Researcher: The target is a putative nudix hydrolase from Brachyspira.

Target sequence: MAFSDNERMIFGKGVGCVVIKDGKVLLGRHNYGRGKGLLIIPGGFINEGELPAEAAEREVLEETNVKVKTKEIVSMRFTENDWYLMFRAEYISGEAKVNDSENSEVIWLDVEEALNKKDVPPLSKEAIKSCLKFINSENKYAMSIKEDYDASRELGSYAYYD

Starting nanobody, numbered sequentially along its chain: QVQLVETGGGLVQPGGSLRLSCAASGFISPKGPAGWARQVPGKGLEWVSRISYKGGTLYQDSVKGRFTISRDNAKSTVYLQMNSLKPEDTAVYYCAKLELVAGPPSILWGQGTQVTVSS

In silico complex, binder last:
């Protein structure tokens, strides 16, 4: 559809996590929407008052029961209607299981299998590849959190990455 | 395939009211922004209103004070209460909902419902 003005009223801020543990990646099978039946990295929208890392960690826990700590931003996707930040996240604790009403399955899947599986969508595959590129890189280049920094309460909360 | 379905359109006199509802034909997440756009005859599509998951709203200037967007996250349903309707509000109204699914596009659109404001 073509719009008569330049303002984009619908705009989403999304986050997702690539969580790799023992050669396996954490995925959830969606039971809703256009992604129904697909195995997707855990993630979702950032809520008012959340920073991206907070939202990412919350979404992983809510969907999978797995507690993680976000590390690097390993890739970003931009569209006219959303921005999507993909973090590498480290496993902390929790047994992976379906933990919400929006997933029918939560699994640890072999990374190479995930990259070749038909029901893992391109966005999830690209996030996994970007994470592997970072992990396997000699230079380890990716945007790492400089600090989980919330010192400027006058301007609100923020986090800085470089 | 999941589709958004609008209901509540129809013919109404100037000054009247209508309430549009938007529901999915299948399972749909309540999360993410949702909104309403309209196709005025002979013109392009224009945004009318948006609502965030937590209830933050935005309206185009021509409908402020007359239209109210709301959502029921438990039912994954979005509403547009349209009061003090004018002939210029005549349009096909579309529901939109943003989803973070791999691959384009990220907006799920409804089929549209006609609103006609006429004597």
């Amino acid at each position: 559809m073509a719009f008569s003005d330049n303002e984009r009223m619908i705009f989403g801020k999304g986050v997702g996590c690539v969580v790799i543990k023992d050669g396996k990646v954490l995925l959830g099978r969606h039971n809703y929407g256009r992604g129904k039946g697909l195995l997707i990295i855990p993630g979702g929208f950032i809520n008012e008052g959340e920073l991206p890392a907070e939202a990412a960690e919350r979404e992983v826990l809510e969907e999978t029961n797995v507690k993680v700590k976000t590390k690097e931003i390993v890739s970003m996707r931009f569209t006219e209607n959303d921005w999507y930040l993909m973090f590498r996240a480290e496993y902390i604790s929790g047994e992976a299981k379906v933990n919400d009403s929006e997933n029918s399955e939560v699994i640890w899947l072999d990374v190479e299998e995930a990259l070749n599986k038909k029901d893992v969508p391109p966005l999830s595959k690209e996030a996994i590849k970007s994470c592997l590129k970072f992990i396997n890189s000699e230079n380890k280049y990716a945007m790492s959190i400089k600090e989980d920094y919330d010192a400027s309460r006058e301007l609100g909360s923020y986090a800085y990455y470089d | 395939q999941v589709q958004l379905v609008e209901t509540g359109g129809g013919l109404v006199q100037p000054g009247g009211s209508l309430r549009l509802s938007c529901a999915a034909s299948g399972f749909i997440s309540p999360k993410g922004p949702a909104g309403w756009a309209r196709q005025v005859p002979g013109k392009g599509l224009e945004w009318v209103s948006r609502i965030s998951y937590k209830g933050g709203t935005l309206y185009q200037d021509s409908v402020k004070g007359r239209f109210t967007i709301s959502r029921d996250n438990a039912k994954s349903t979005v509403y547009l209460q349209m009061n003090s309707l004018k002939p210029e509000d005549t349009a096909v109204y579309y529901c939109a909902k943003l989803e973070l699914v791999a691959g384009p596009p990220s907006i799920l659109w409804g089929q549209g419902t006609q609103v006609t404001v006429s004597s």

All structures and binding effects here come from computer prediction, not laboratory measurement.

What happens with K54G in the nanobody's CDR2 and P105F in its CDR3?

Modeller: Predicted binding is about the same, so the start remains the working design. F105 trades proline's backbone hydrogen bond with target R34 for one with D82 and lies against target G12, G14, F45 and Y84. G54 gives up lysine's packing on target N47 and E48, so a gain and a loss may cancel.

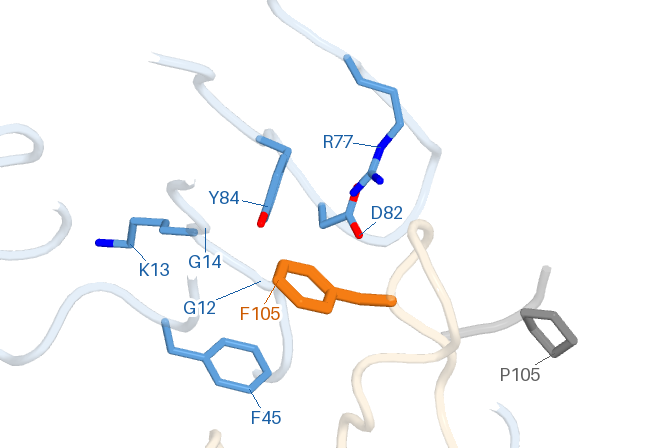
P105F near target G12, F45, D82 and Y84, with the old binder overlaid on the new pose (old side chain gray, new orange, target residues blue). Here and below, any dashes link polar atoms that lie close in one sampled model; some don't hold up in repeat predictions, and the text doesn't count them.

Researcher: And L98V, in CDR3?

Modeller: It is predicted to bind worse, so leucine stays. L98 rests against target I10, G12 and F45. The variant has no reliable placement, but the shorter valine plausibly fills this hydrophobic patch less well.

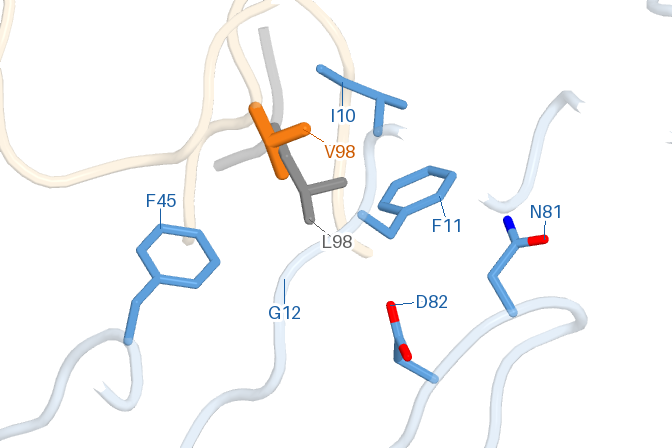
L98V beside target I10, G12 and F45.

Researcher: What does P104T do in the same loop?

Modeller: This variant is predicted to bind better and becomes the working design. Proline only grazes target R34, and threonine only grazes target R77 and L123. Elsewhere, binder G103 and W47 gain backbone hydrogen bonds to target R77 and N6, respectively. Removing the rigid proline may let the loop settle differently.

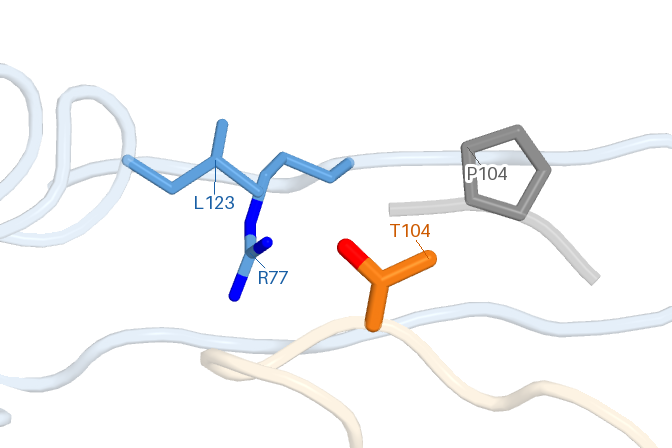
P104T near target R77 and L123, with the old binder overlaid on the new pose.

Researcher: How about E99H, also in CDR3?

Modeller: Binding is predicted to be far worse, and glutamate is kept. E99 forms a salt bridge with target R34 and a hydrogen bond to its backbone. The histidine variant cannot be placed with confidence; losing the negative charge is a likely cause.

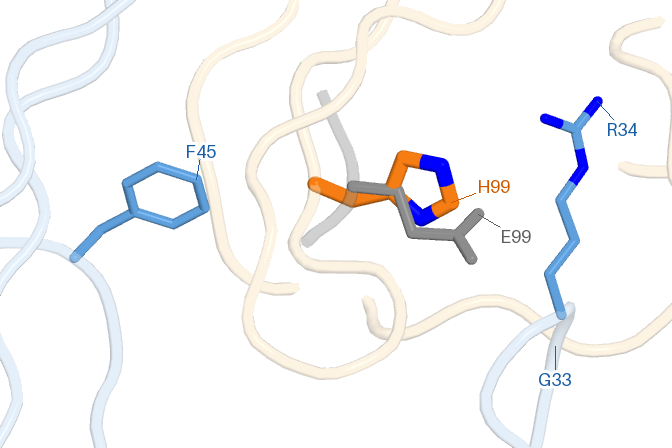
E99H beside target G33, R34 and F45.

Researcher: Suppose a step combines E99M and S106D in that loop?

Modeller: The pair is predicted to bind worse and is dropped. M99 leans on target Y32, abandoning glutamate's bonds to R34, while D106 replaces serine's hydrogen bonds to that arginine with a salt bridge. Binder F27 also loses its packing on target Y32. Moving the acid apparently does not cover the losses.

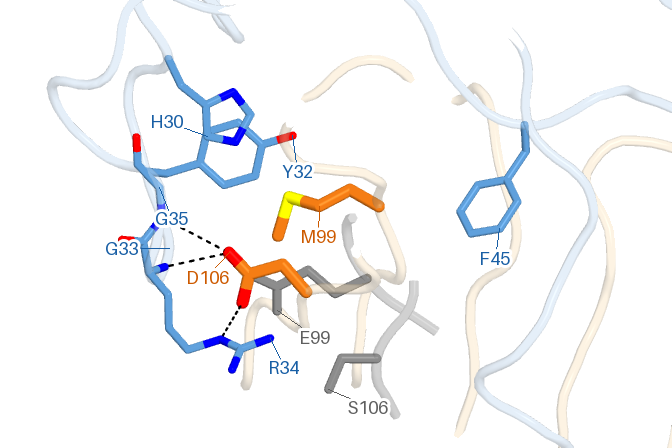
E99M and S106D near target Y32, R34 and F45.

Researcher: What about R50F in CDR2 with G103Y in CDR3?

Modeller: Together they are predicted to bind far worse, so neither is kept. R50 lies against target M9, and the G103 backbone hydrogen-bonds to target R77. With no dependable structure for the variant, either aromatic ring could be responsible.

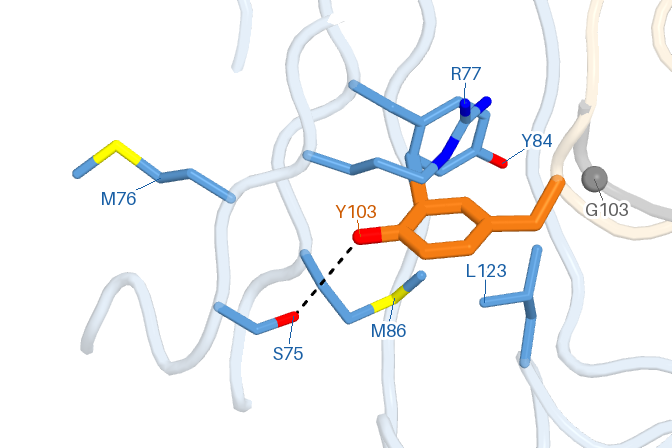
G103Y near target R77, Y84, M86 and L123.

Researcher: And L108I, at the end of CDR3?

Modeller: Predicted binding hardly changes, and L108 stays. Both side chains merely brush target R34, which may explain why a similar shape is tolerated. Binder T104 gains contact with target R77, while binder E99 loses its hydrogen bond to the R34 backbone.

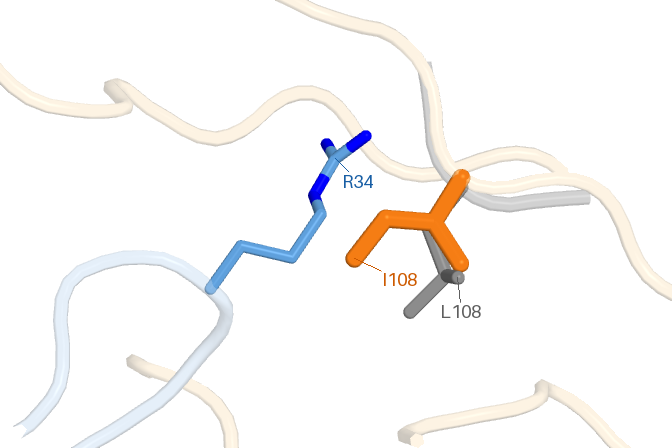
L108I beside target R34.

Researcher: How do K31H in CDR1 and I107E in CDR3 fare?

Modeller: Far worse in predicted binding, so both are discarded. K31 makes salt bridges with target E59, E62 and E102, which a mostly neutral histidine would struggle to keep. I107 only skims target R8 and R34. The variant's placement is uncertain, and the mutations' effects cannot be separated.

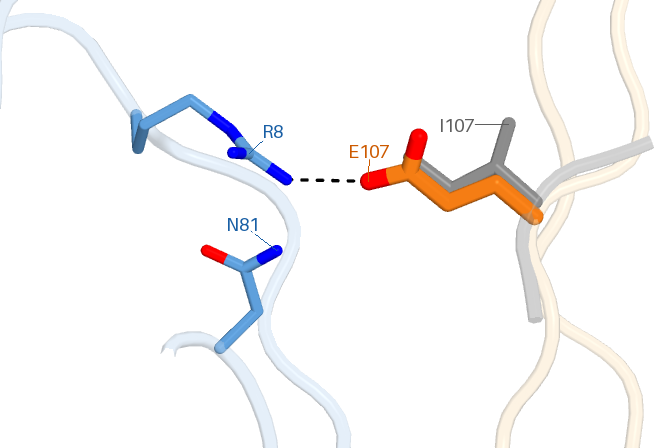
I107E near target R8 and N81.

Researcher: What follows from G32E in CDR1 with L108Y?

Modeller: This variant is predicted to bind far worse and is set aside. Binder G32 and L108 make only glancing contact with target F45 and R34, respectively, which doesn't explain so large a drop. No trustworthy complex emerges, though the larger side chains might crowd the loops.

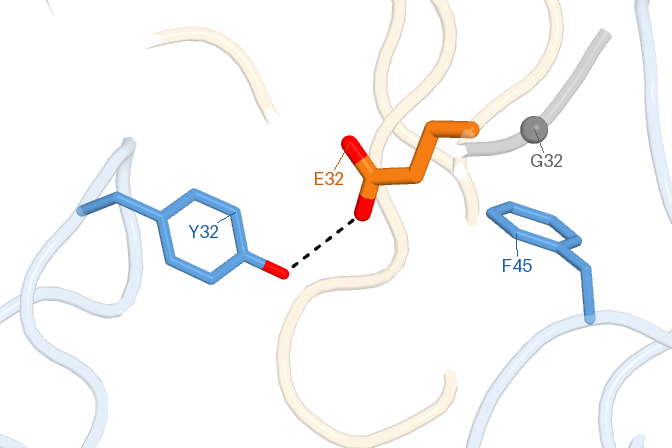
Binder mutation G32E near target Y32 and F45.

Researcher: And A96G with L98A, both in CDR3?

Modeller: They are predicted to bind worse, leaving the working design unchanged. L98 covers target I10, F11 and F45, whereas alanine reaches only F45. G96 loses a faint contact with target I10, and framework L45 loses backbone hydrogen bonds to target A2 and S4. Trimming these side chains probably leaves the interface underfilled.

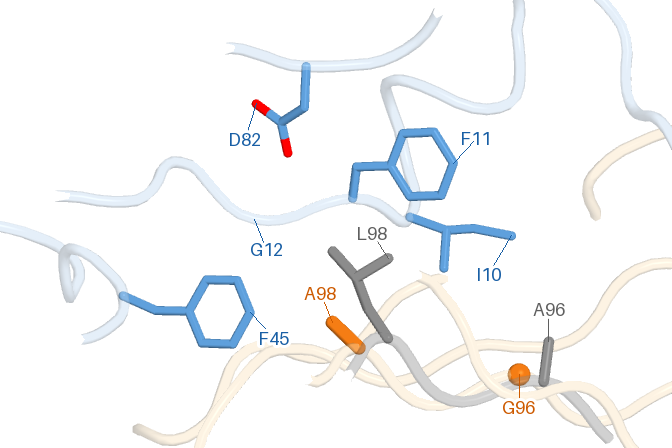
L98A and A96G near target I10, F11 and F45.

Researcher: What if R50E is paired with L98R?

Modeller: The prediction is far worse binding, so neither carries forward. The original residues meet a nonpolar surface: R50 on target M9, and L98 on target I10, F11 and F45. The variant has no convincing placement. Burying a charge at 98 could be costly, as could reversing the charge at 50.

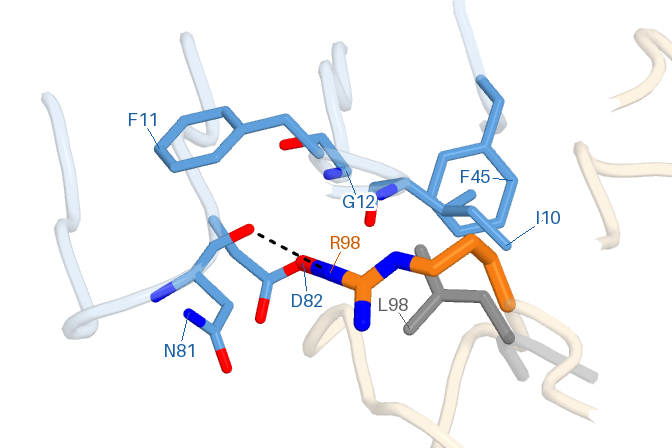
L98R beside target I10, F11, F45 and D82.

Researcher: And L98I alone?

Modeller: It is predicted to bind far worse, and leucine is retained. The packing on target I10, F11 and F45 gives way to an uncertain arrangement. Isoleucine matches leucine in size but, like valine, branches next to the backbone, suggesting that shape matters here as well as hydrophobicity.

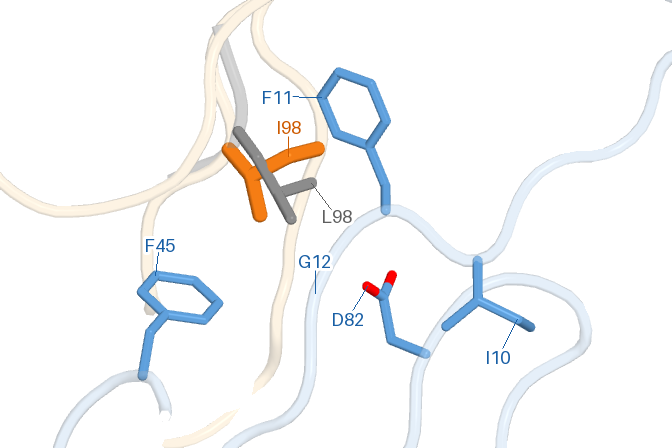
L98I beside target I10, F11 and F45.

Researcher: What comes of F27K in CDR1 with I107L?

Modeller: The combination is predicted to bind better and joins P104T in the working design. K27 keeps phenylalanine's packing on target Y32 and adds hydrogen bonds to target N31 and the backbones of G33 and S101. Where isoleucine made little contact, L107 nestles against target I10 and N81, with a backbone hydrogen bond to R34. Either mutation, or both, may supply the gain.

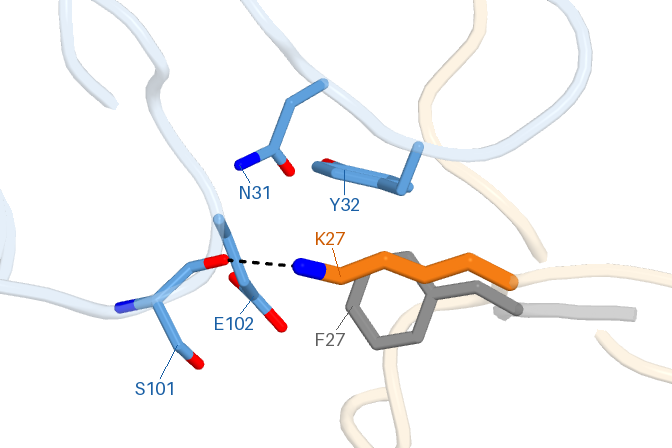
F27K among target N31, Y32, S101 and E102.

Researcher: How does L100M in CDR3 compare?

Modeller: It is predicted to bind about equally well, so L100 remains. Methionine keeps leucine's contact with target F45 and also reaches Y84. This aromatic surface seems to accept either hydrophobic chain.

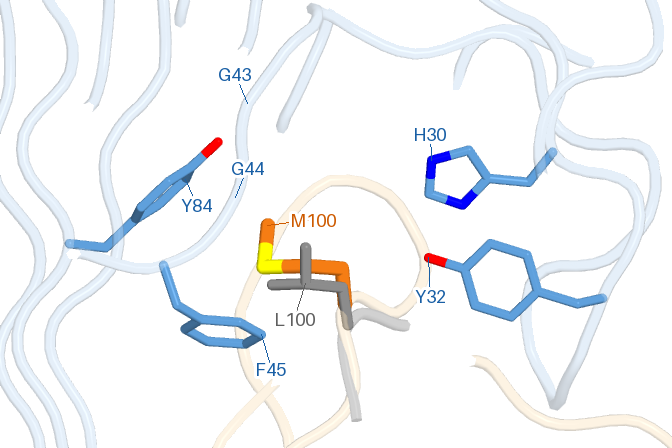
L100M near target G44, F45 and Y84.

Researcher: What about the reversal L107I?

Modeller: There is no appreciable change in predicted binding, and L107 stays. Isoleucine loses the packing on target I10 and N81 and the backbone hydrogen bond to R34. Since that costs so little, F27K probably accounts for most of the earlier pair's benefit.

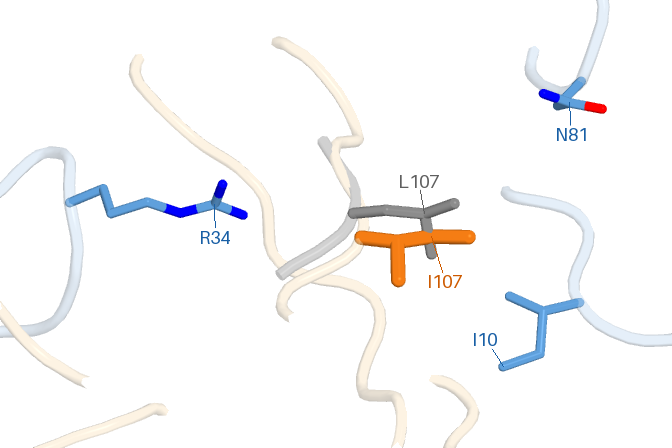
L107I near target I10, R34 and N81.

Researcher: And a step with G103Y and L108V?

Modeller: That design is predicted to bind worse and is not adopted. Glycine lightly touches target I40 and Y84, while tyrosine presses against Y84, M86 and L123. However, V108 loses leucine's packing on target R34, and binder V2, K27 and E99 lose contacts with target G33. The added bulk may shift the binder.

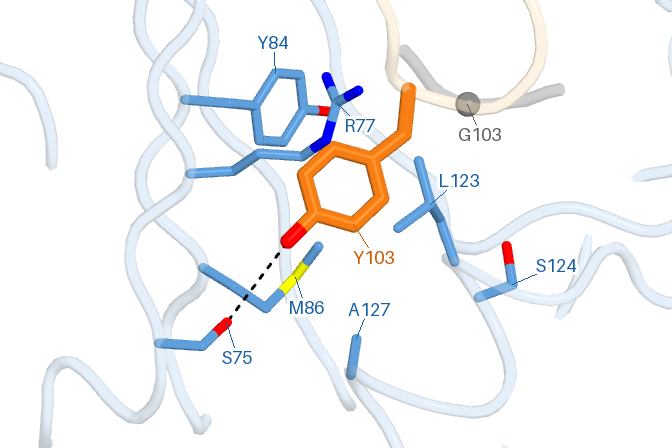
G103Y among target R77, Y84, M86 and L123.

Researcher: What if G103Y comes with G32A?

Modeller: Predicted binding is far worse, so both glycines stay. Y103 contacts target I41, Y84, M86 and L123, with a backbone hydrogen bond to R77, but binder T104 loses its own bond to R77. A32 lacks even glycine's light contact with target F45. The loops may need glycine's small size or flexibility, although neither mutation is isolated.

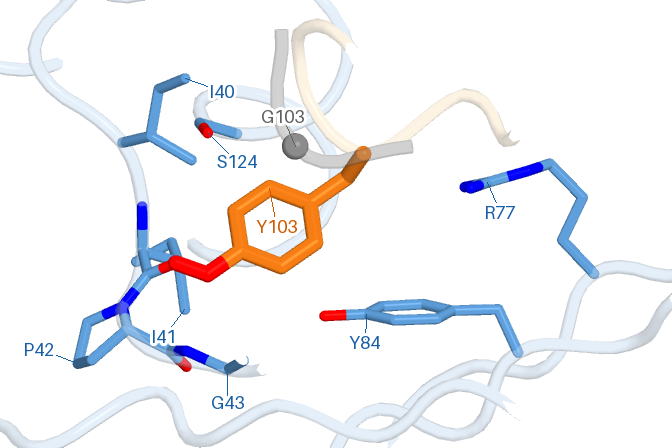
G103Y near target I40, I41, R77 and Y84.

Researcher: How about K54L with P105F?

Modeller: This pair is predicted to bind better and enters the working design. L54 preserves lysine's packing on target N47. F105 keeps proline's contacts with target F45, D82 and Y84 and extends to G12 and K13, although binder K27 loses its hydrogen bonds to target N31 and G33. P105F brings no net gain alongside K54G in the first step, so the difference may lie in position 54 or the mutations adopted since.

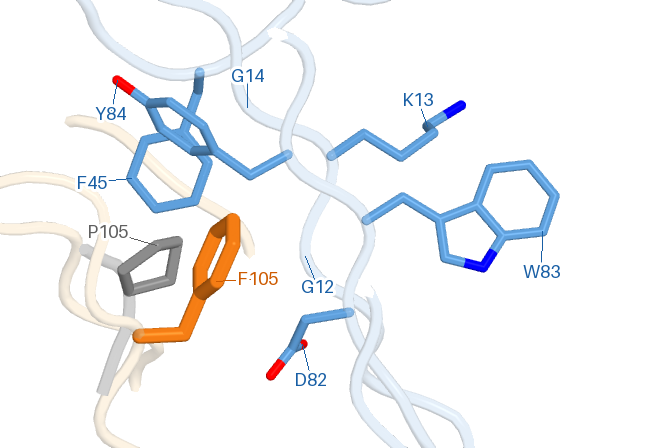
P105F among target G12, K13, F45, D82 and Y84.

Researcher: Which design ranks highest overall?

Modeller: The one carrying F27K, K54L, P104T, P105F and I107L. It is predicted to bind far better than the start, with moderate confidence in the modelled interface.

Final sequence: QVQLVETGGGLVQPGGSLRLSCAASGKISPKGPAGWARQVPGKGLEWVSRISYLGGTLYQDSVKGRFTISRDNAKSTVYLQMNSLKPEDTAVYYCAKLELVAGTFSLLWGQGTQVTVSS

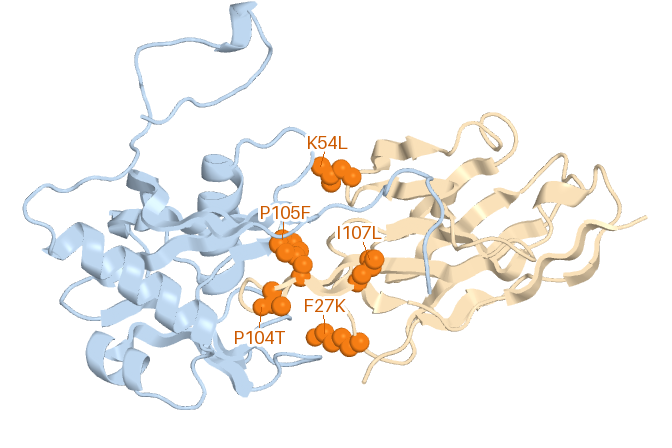
The final complex, with the target pale blue, the binder pale orange and side chains that differ from the start as orange spheres.

Researcher: What does this target want from a binder?

Modeller: The predictions favor a hydrophobic CDR3 fitted around target I10, F45 and Y84: leucine specifically at 98, leucine or methionine at 100, and phenylalanine at 105 when leucine occupies 54. Threonine is preferred to proline at 104, while 107 and 108 accept leucine or isoleucine. Framework L45, W47 and W109 hold the target's N-terminal stretch, though no mutation tests them.

Around that core, the favored designs pair binder E99 with target R34, set binder K31 against target E59 and E62, and place lysine at 27, where it can both lie along target Y32 and hydrogen-bond nearby.

The predictions argue against shortening or rebranching L98 and against removing the acid at 99. On the weaker evidence of paired mutations, they also discourage replacing binder K31 or R50, or enlarging the glycines at 32 and 103.